# Reshaping a minibinder's interface with an ester cyclase

How can a small protein grip a sheet whose greasy side chains lie among charged ones? The target, an ester cyclase from Halobacteriales, poses this problem. Its strands expose valine, leucine, isoleucine, methionine and tryptophan, with glutamates, aspartates and an arginine close by. A binder has to cover the nonpolar surface without cutting those charges off from water or a partner.

Target sequence: MVTTTRENKDVVRHYIEDAWNEAALDLVEDLIAAEAPHHDPTLSDRPDGPAGRKQSIQVYHTACPDVHISIEEMVAEDDLVAVRWTGRGTHEGELMGIEPTGTEIEITGMSINRMNEGQIAETWEVYDTHGMLQQIGVLPKQPTG

Starting binder, 66 residues: MSEDILEFKIYYLRKDENGNIYIYEIETFSFPRTEESLKKFIKELLEEMKEAEKKGKIKDLSIIKR

The starting design lays its helix across the target's V75, L80, A82, M110, I112 and W124, while its third strand lies near the target's V126 to H130. Every structure and every change in binding described here comes from a computer model, with nothing measured.

Each candidate is made from the incumbent, the best design so far, and compared with it. Substituted residues always belong to the binder.

## L46V + L61A

Both substitutions shorten a leucine. L46, in the helix, rests against the target's L80, I112 and W124, and L61, in the third strand, against the target's G109 and V126.

Predicted binding is weaker, and the starting design stays. The model cannot place this candidate with confidence, so its new contacts are unknown. Smaller side chains probably leave gaps at the interface, though either substitution could be responsible.

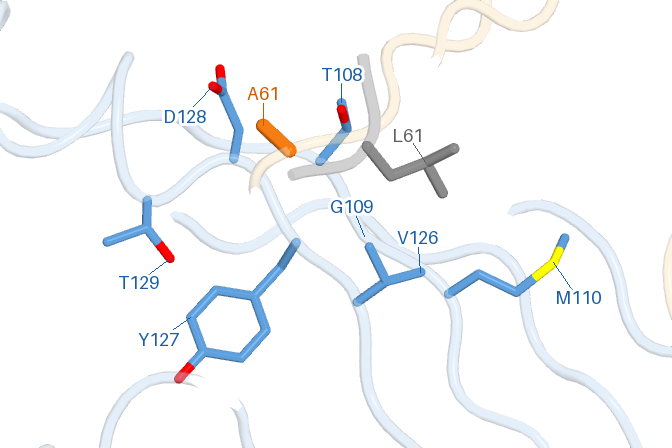
L61A overlaid on the earlier pose near the target's G109, M110 and V126, with the old side chain in gray, the new one in orange and target residues in blue. Throughout, dashed lines are the polar contacts of just the one model drawn; the text counts only contacts that most of the models share.

## K43S + L61K

The helix residue K43 forms salt bridges with the target's E77 and D78. It becomes serine, while L61, beside the target's G109 and V126, becomes lysine.

The candidate is dropped with weaker predicted binding and no reliable pose. Serine cannot form a salt bridge, and lysine brings a charge to a nonpolar contact, so both are plausible causes.

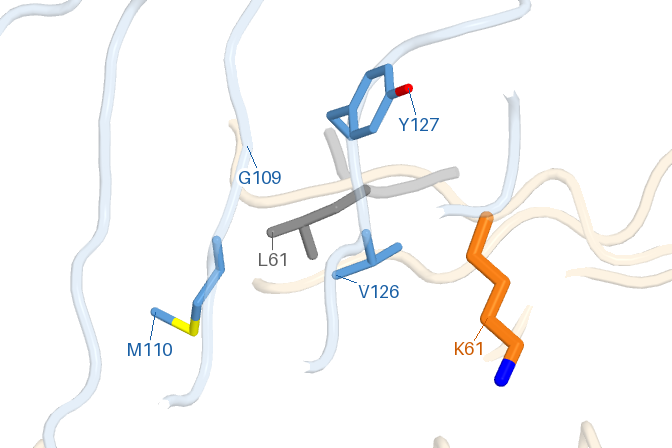
L61K overlaid on the earlier pose, with the target's G109, M110, V126 and Y127.

## K43Q + L45V

Here glutamine replaces K43, the partner of the target's E77 and D78. Valine replaces L45, which lies on the target's M110 and I112.

Predicted binding comes out weaker, so neither is kept. The binder's placement is again uncertain. Glutamine keeps much of lysine's length but lacks its charge, while valine has less reach than leucine and suits a helix less well. Their effects cannot be separated.

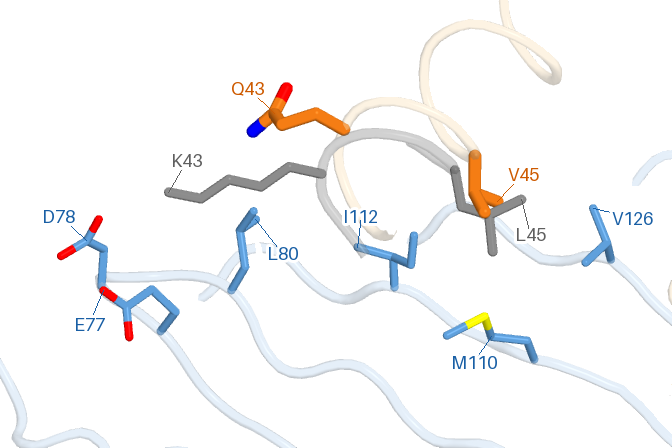
K43Q and L45V with the target's E77, D78, L80, M110 and I112.

## D60Q

In the third strand, D60 hydrogen-bonds to the target's T129 and to the backbone of T129 and H130. It also presses against the target's D128, which carries the same negative charge.

Predicted binding is essentially unchanged, and the incumbent stays. Q60 only grazes the target's P41. Relief from the repulsion may roughly offset the lost hydrogen bonds.

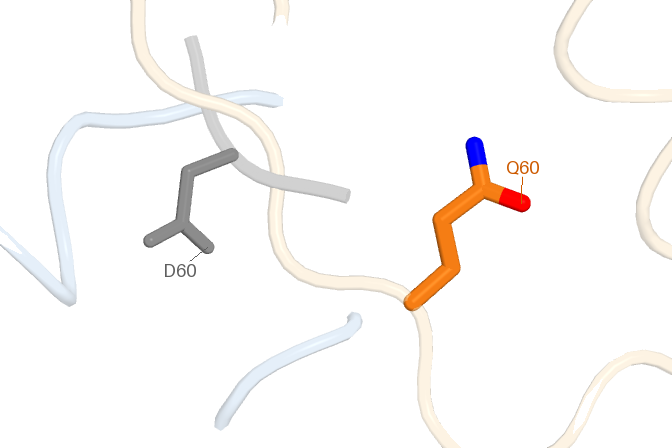
D60Q with the old binder overlaid on the new pose and no target residue close enough to draw.

## L46M + D60W

Flexible methionine replaces L46 against the target's L80, I112 and W124. Bulky tryptophan replaces D60 beside the target's D128, T129 and H130.

This pair gives weaker predicted binding and is discarded. No dependable pose emerges. Since glutamine is tolerated at position 60, losing the aspartate seems an insufficient explanation. The tryptophan's size or the methionine's different shape may be the difficulty.

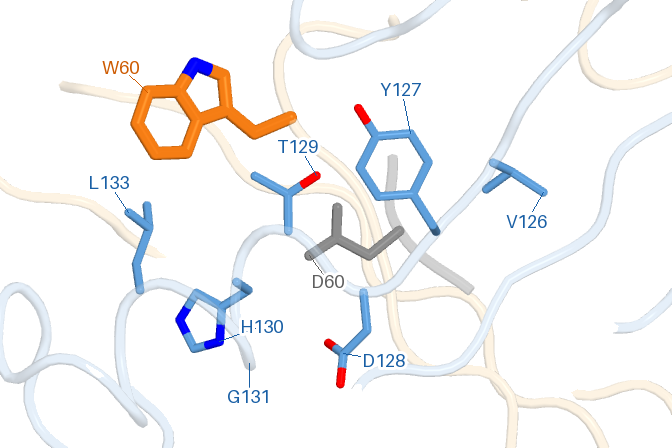
D60W overlaid on the earlier pose, near the target's D128, T129, H130 and L133.

## L46N

Asparagine, roughly leucine's size but polar, takes the place of L46 among the target's L80, I112 and W124.

Predicted binding is much weaker, and L46 stays. The model finds no convincing arrangement for the complex, but this lone substitution does implicate the position. An amide would probably give up its hydrogen bonds to water and find little to replace them in this nonpolar patch.

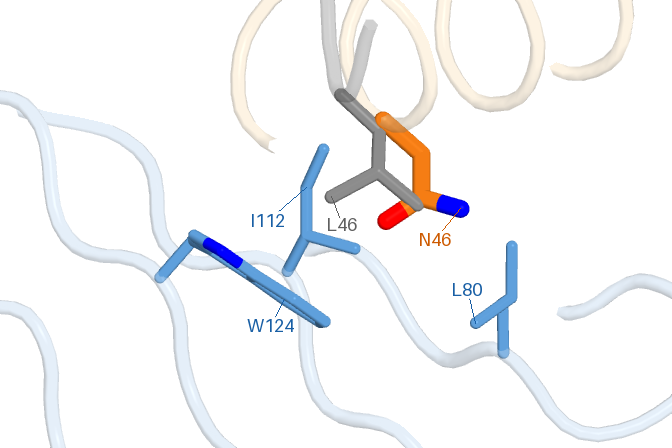
L46N with the target's L80, I112 and W124.

## K39I + L61I

Two positions become isoleucine. In the helix, K39 leans on the target's E77 without forming a salt bridge. In the third strand, L61 touches the target's G109 and V126.

Predicted binding is stronger, and this candidate becomes the incumbent. I39 keeps the contact with the target's E77 and adds V75, while I61 lies on the target's M110 and V126. The first may extend the nonpolar coverage, and the second brings a side chain branched near the backbone, a shape that suits strands. The gain belongs to the pair, as neither is tested alone.

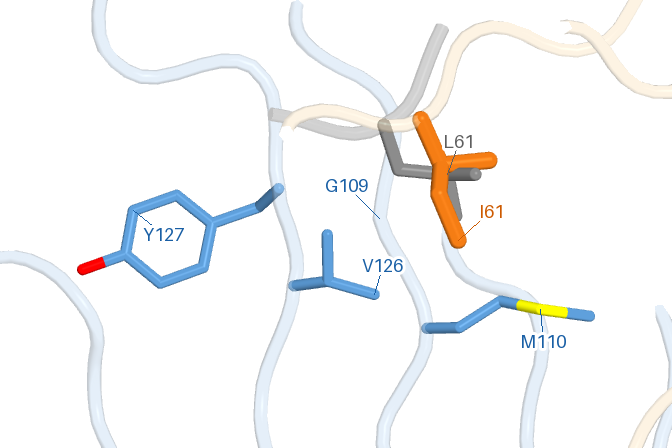
L61I with the target's G109, M110, V126 and Y127.

## I42M

In the new incumbent, the helix residue I42 sits on the target's A82, M110 and I112. Methionine offers a longer, unbranched side chain.

The model predicts stronger binding, so I42M is carried forward. M42 still meets the target's A82 and I112, but trades M110 for L80. Its flexibility probably lets it settle into the space over the small alanine, and methionine is also more comfortable in a helix.

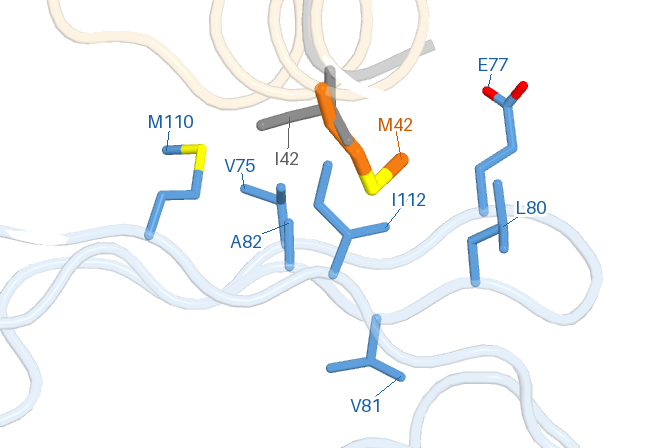
I42M with the target's L80, A82, M110 and I112.

## S62I

S62, in the third strand, hydrogen-bonds to the target's D128 and to the backbone of the target's Y127 and T129. Isoleucine swaps its hydroxyl for nonpolar bulk.

With weaker predicted binding, the candidate is set aside. I62 merely rests against the target's D128. The binder's D60 gains a hydrogen bond to the target's T129, while the binder's E53 stops packing on the target's H39. These polar surroundings seem better served by a hydroxyl.

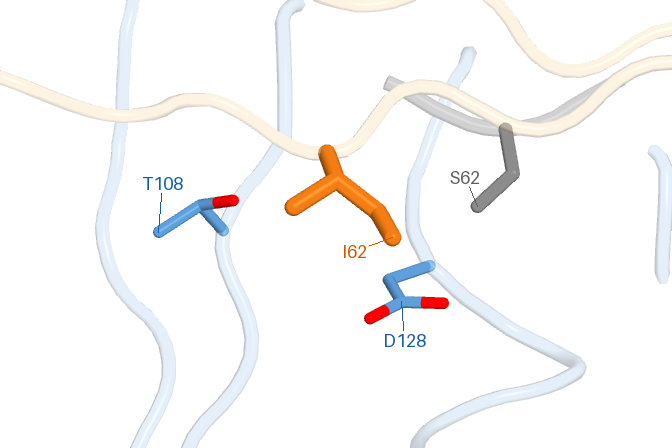
S62I near the target's T108 and D128, with the old binder overlaid on the new pose.

## L45T + L46I

Neighboring leucines in the helix change together. L45 covers the target's M110, I112 and V126, and L46 covers the target's L80, I112 and W124.

Predicted binding becomes much weaker, and both leucines stay. T45 reaches only the target's I112, whereas I46 keeps the leucine's partners. Farther along, the binder's K50 and E53 lose their packing on the target's W124 and H39, respectively, although the binder's D60 gains hydrogen bonds to the target's T129. Reduced coverage at position 45 is a likely cost, and adjacent residues that branch near the backbone may also unsettle the helix.

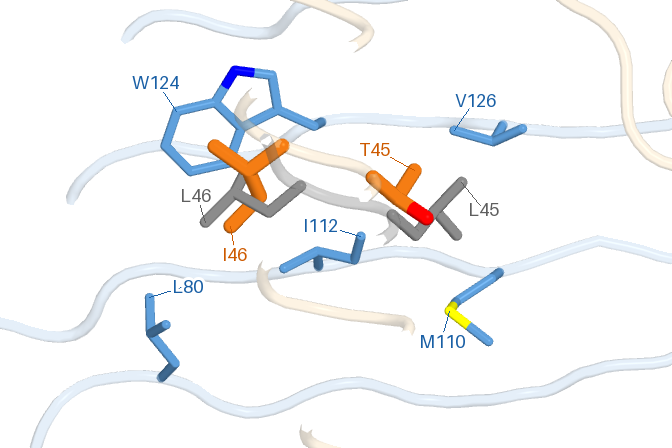
L45T and L46I with the target's L80, M110, I112, W124 and V126.

## L6E + S62A

L6, in the first strand, only brushes the target's E73 and R84, and becomes glutamate. Alanine removes the hydroxyl of S62, which bonds to the target's Y127, D128 and T129.

The result is much weaker predicted binding, and the incumbent holds. E6 sits near the like charge of the target's E73, and A62 makes only glancing contact with the target's T108, Y127 and D128. New repulsion and lost hydrogen bonds may both contribute.

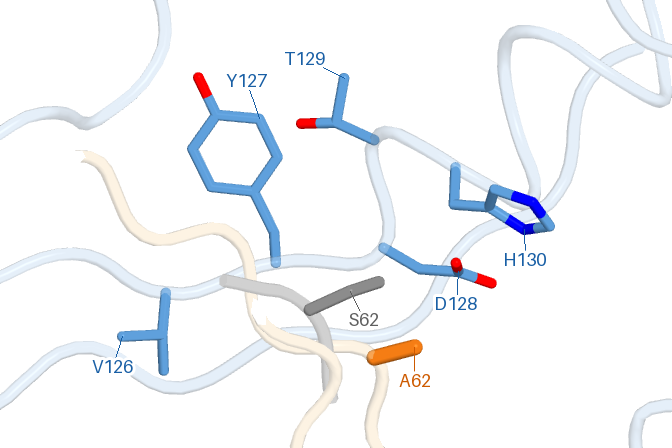
S62A with the target's Y127, D128 and T129.

## F41M

The ring of F41, in the helix, lies against the target's M110. Methionine keeps the position nonpolar but removes the ring.

Predicted binding is weaker, so F41 remains. M41 still touches the target's M110. Elsewhere, the binder's L6 gains the target's R84, and the binder's M49 shifts from the target's E125 to I112. The contacts offer no clear explanation, though a rigid ring may fill this space better than a flexible chain.

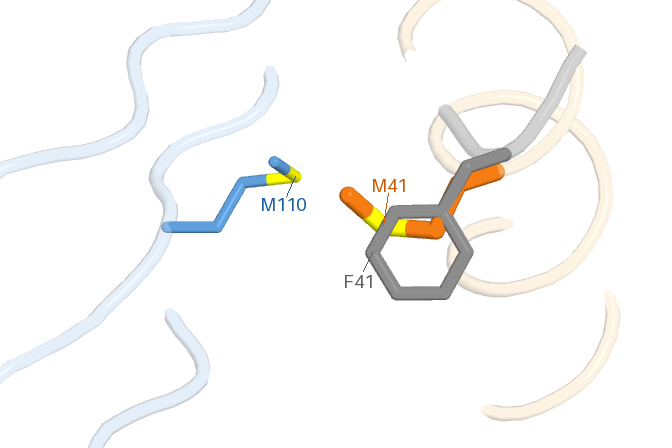
F41M with the target's M110.

## R33Q + I63N

The loop residue R33 forms a salt bridge with the target's E73 and a hydrogen bond to the backbone of the target's E72, but lies near the target's positive R84. I63, in the third strand, rests on the target's V126 and Y127. Both become neutral amides.

This candidate's predicted binding is weaker, and it is not kept. Q33 still touches and hydrogen-bonds to the target's E73, while N63 makes a backbone hydrogen bond with the target's T108. These bonds may not repay the loss of a salt bridge and nonpolar packing.

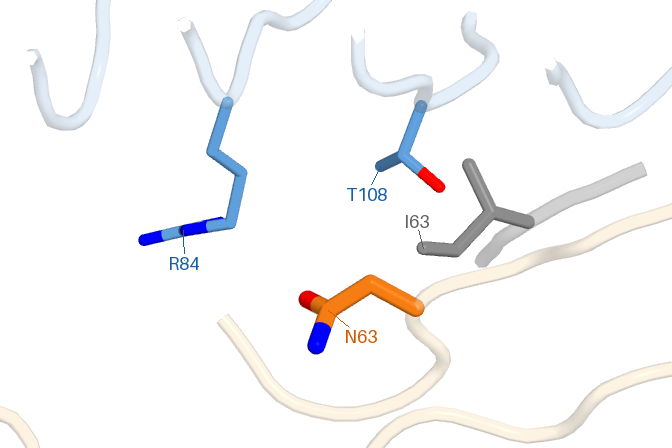
I63N near the target's R84 and T108, with the old binder overlaid on the new pose.

## M49R + I63M

Arginine replaces M49, a helix residue lying on the target's W124, E125 and V126. Methionine replaces I63, next to the target's V126 and Y127.

Predicted binding stays about level, leaving the incumbent in place. R49 packs against the target's H39, W124 and V126 and hydrogen-bonds to the backbone of H39 and E125. M63 moves to the target's R84 and T108. Arginine's long stem can apparently stand in for methionine while its tip finds polar partners, though the two substitutions could be offsetting each other.

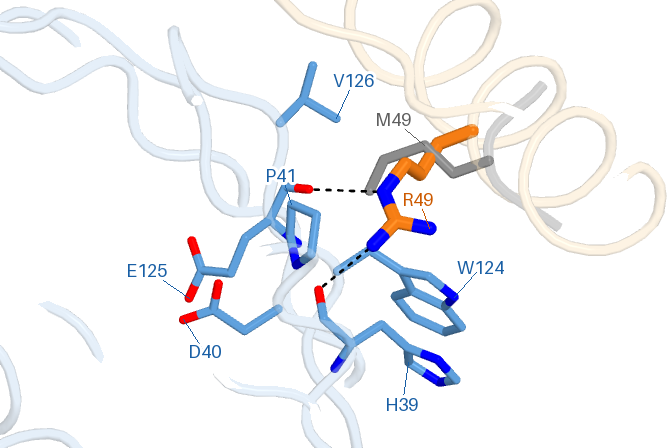
M49R with the target's H39, W124, E125 and V126.

## L13Y

L13, in the first strand, touches the target's H130. Tyrosine puts an aromatic ring there.

The model predicts about the same binding, and L13 is retained. Y13 also meets the target's H130. The binder's K59 gains contacts with the target's P41 and S44, and the binder's I63 with the target's G109, to no evident benefit. Either side chain seems able to serve the histidine.

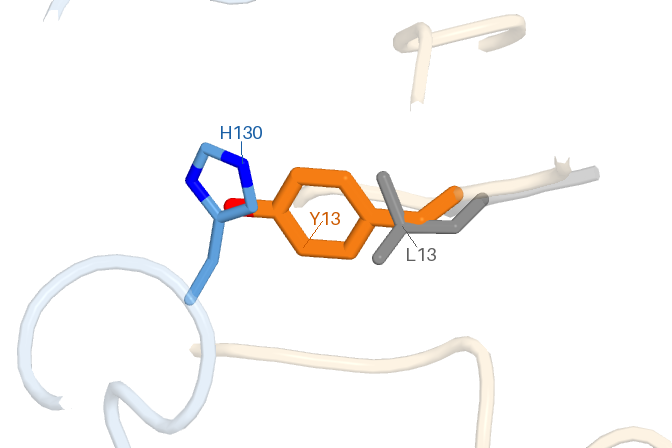
L13Y with the target's H130.

## I23N

I23, in the second strand, has no lasting contact with the target in the incumbent. It becomes asparagine.

Weaker predicted binding rules the candidate out. N23 makes no lasting contact either, so the interface does not explain the result. Asparagine is less suited to strands and may disturb the binder's own fold.

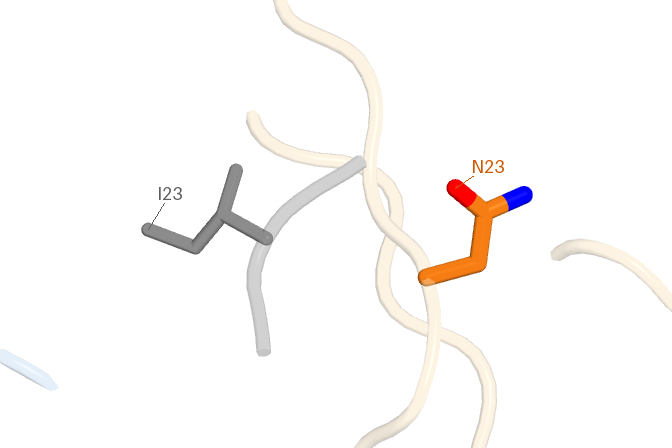
I23N with the old binder overlaid on the new pose and no target residue within drawing range.

## F41Y + I63L

Tyrosine adds a hydroxyl to F41, which faces the target's M110. Leucine moves the branch of I63, which faces the target's V126 and Y127.

Predicted binding is much weaker, and neither substitution survives. Both new residues keep the same partners, so the contacts leave the loss unexplained. A poorly accommodated hydroxyl or a subtly altered strand could be responsible.

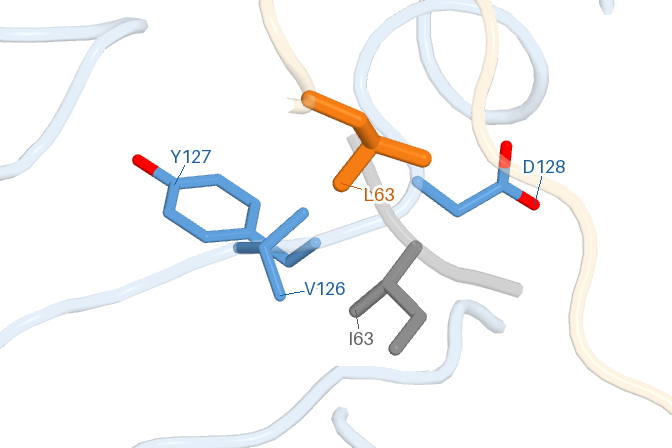
I63L near the target's V126, Y127 and D128, with the old binder overlaid on the new pose.

## L13I + I64T

L13, against the target's H130, becomes isoleucine. I64, which touches the target's D128 from the third strand, becomes threonine.

The prediction is for weaker binding, so the incumbent continues. Neither new residue stays in touch with the target, although the binder's D60 gains packing and a hydrogen bond with the target's T129. Isoleucine may lack the reach that leucine and tyrosine have at position 13, but the smaller threonine could matter as much.

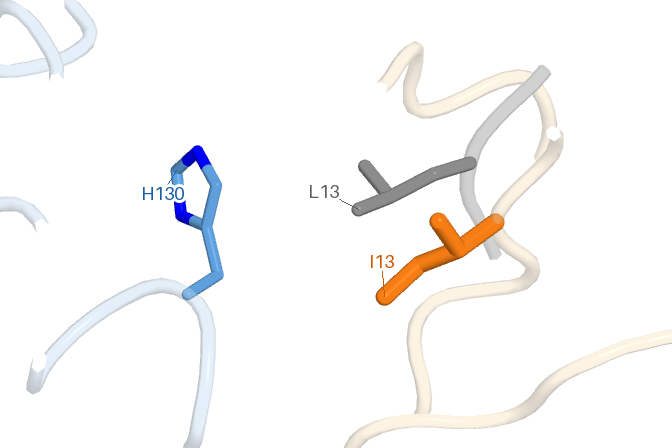
L13I with the target's H130.

## R14L + K59L

Two positive residues become leucine. R14, in the first strand, makes no persistent target contact, and K59, in the third, just skims the target's P41.

Predicted binding is much stronger, making this the new incumbent. L59 lies on the target's V126, while L14 remains out of contact. The binder's L13 and D60 gain contacts with the target's T129, and the binder's M49 moves from the target's E125 to I112. The binder's L45 and L46 give up the target's I112 and L80, respectively. Covering V126 with leucine is a plausible source of the gain, but R14L may also help through the binder's fold, and neither is tested alone.

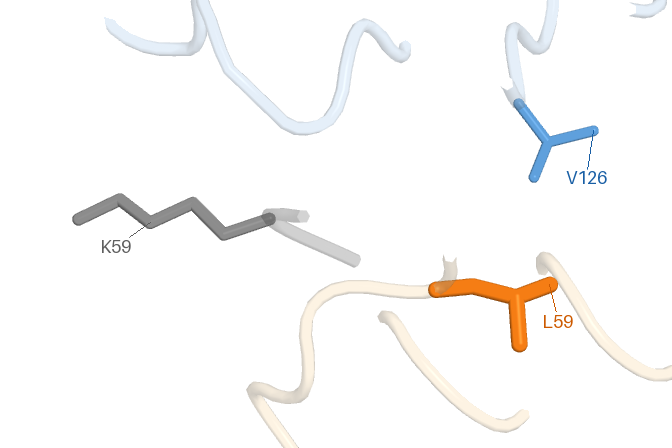
K59L near the target's V126, with the old binder overlaid on the new pose.

## The resulting design

The best design overall carries R14L, K39I, I42M, K59L and L61I. Its interface is modelled with confidence, and its predicted binding is much stronger than that of the starting design.

Final sequence: MSEDILEFKIYYLLKDENGNIYIYEIETFSFPRTEESLIKFMKELLEEMKEAEKKGKILDISIIKR

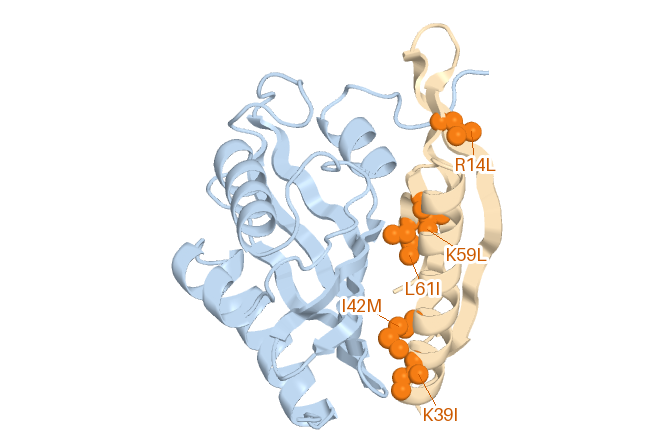
The whole final complex, with the target in pale blue, the binder in pale orange and side chains that differ from the start as orange spheres.

## What this target wants from a binder

The predictions favor a helix with a well-fitted nonpolar face. The binder's L38 and I39 cover the target's V75, and flexible M42 spans the target's L80, A82 and I112. The binder's F41 and L45 meet the target's M110, while L46 and M49 share the target's I112 and W124. Methionine at 42, phenylalanine at 41 and leucine at 46 each outrank an alternative tested alone.

On the third strand, the predictions favor nonpolar side chains at 59 and 61, both on the target's V126, although each arrives in a paired change. The binder's I61 also forms a backbone-to-backbone hydrogen bond with the target's Y127. Serine is preferred to isoleucine or, in a pair, alanine at 62, though its hydrogen bonds do not persist in the final model.

Around this core, the favored design pairs the binder's R33, K43 and E35 with the target's E73, E77 and K9, respectively. There is some latitude nearby, with glutamine tolerated at 60 and tyrosine at 13.

The predictions argue against polar or shortened side chains at 45 and 46, and against a negative charge near the target's E73, though only L46N isolates such an effect. They also discourage assuming that a similar side chain, or a position out of contact, is safe to change. What they favor is nonpolar bulk shaped to the target's sheet, with polar groups placed where they have partners.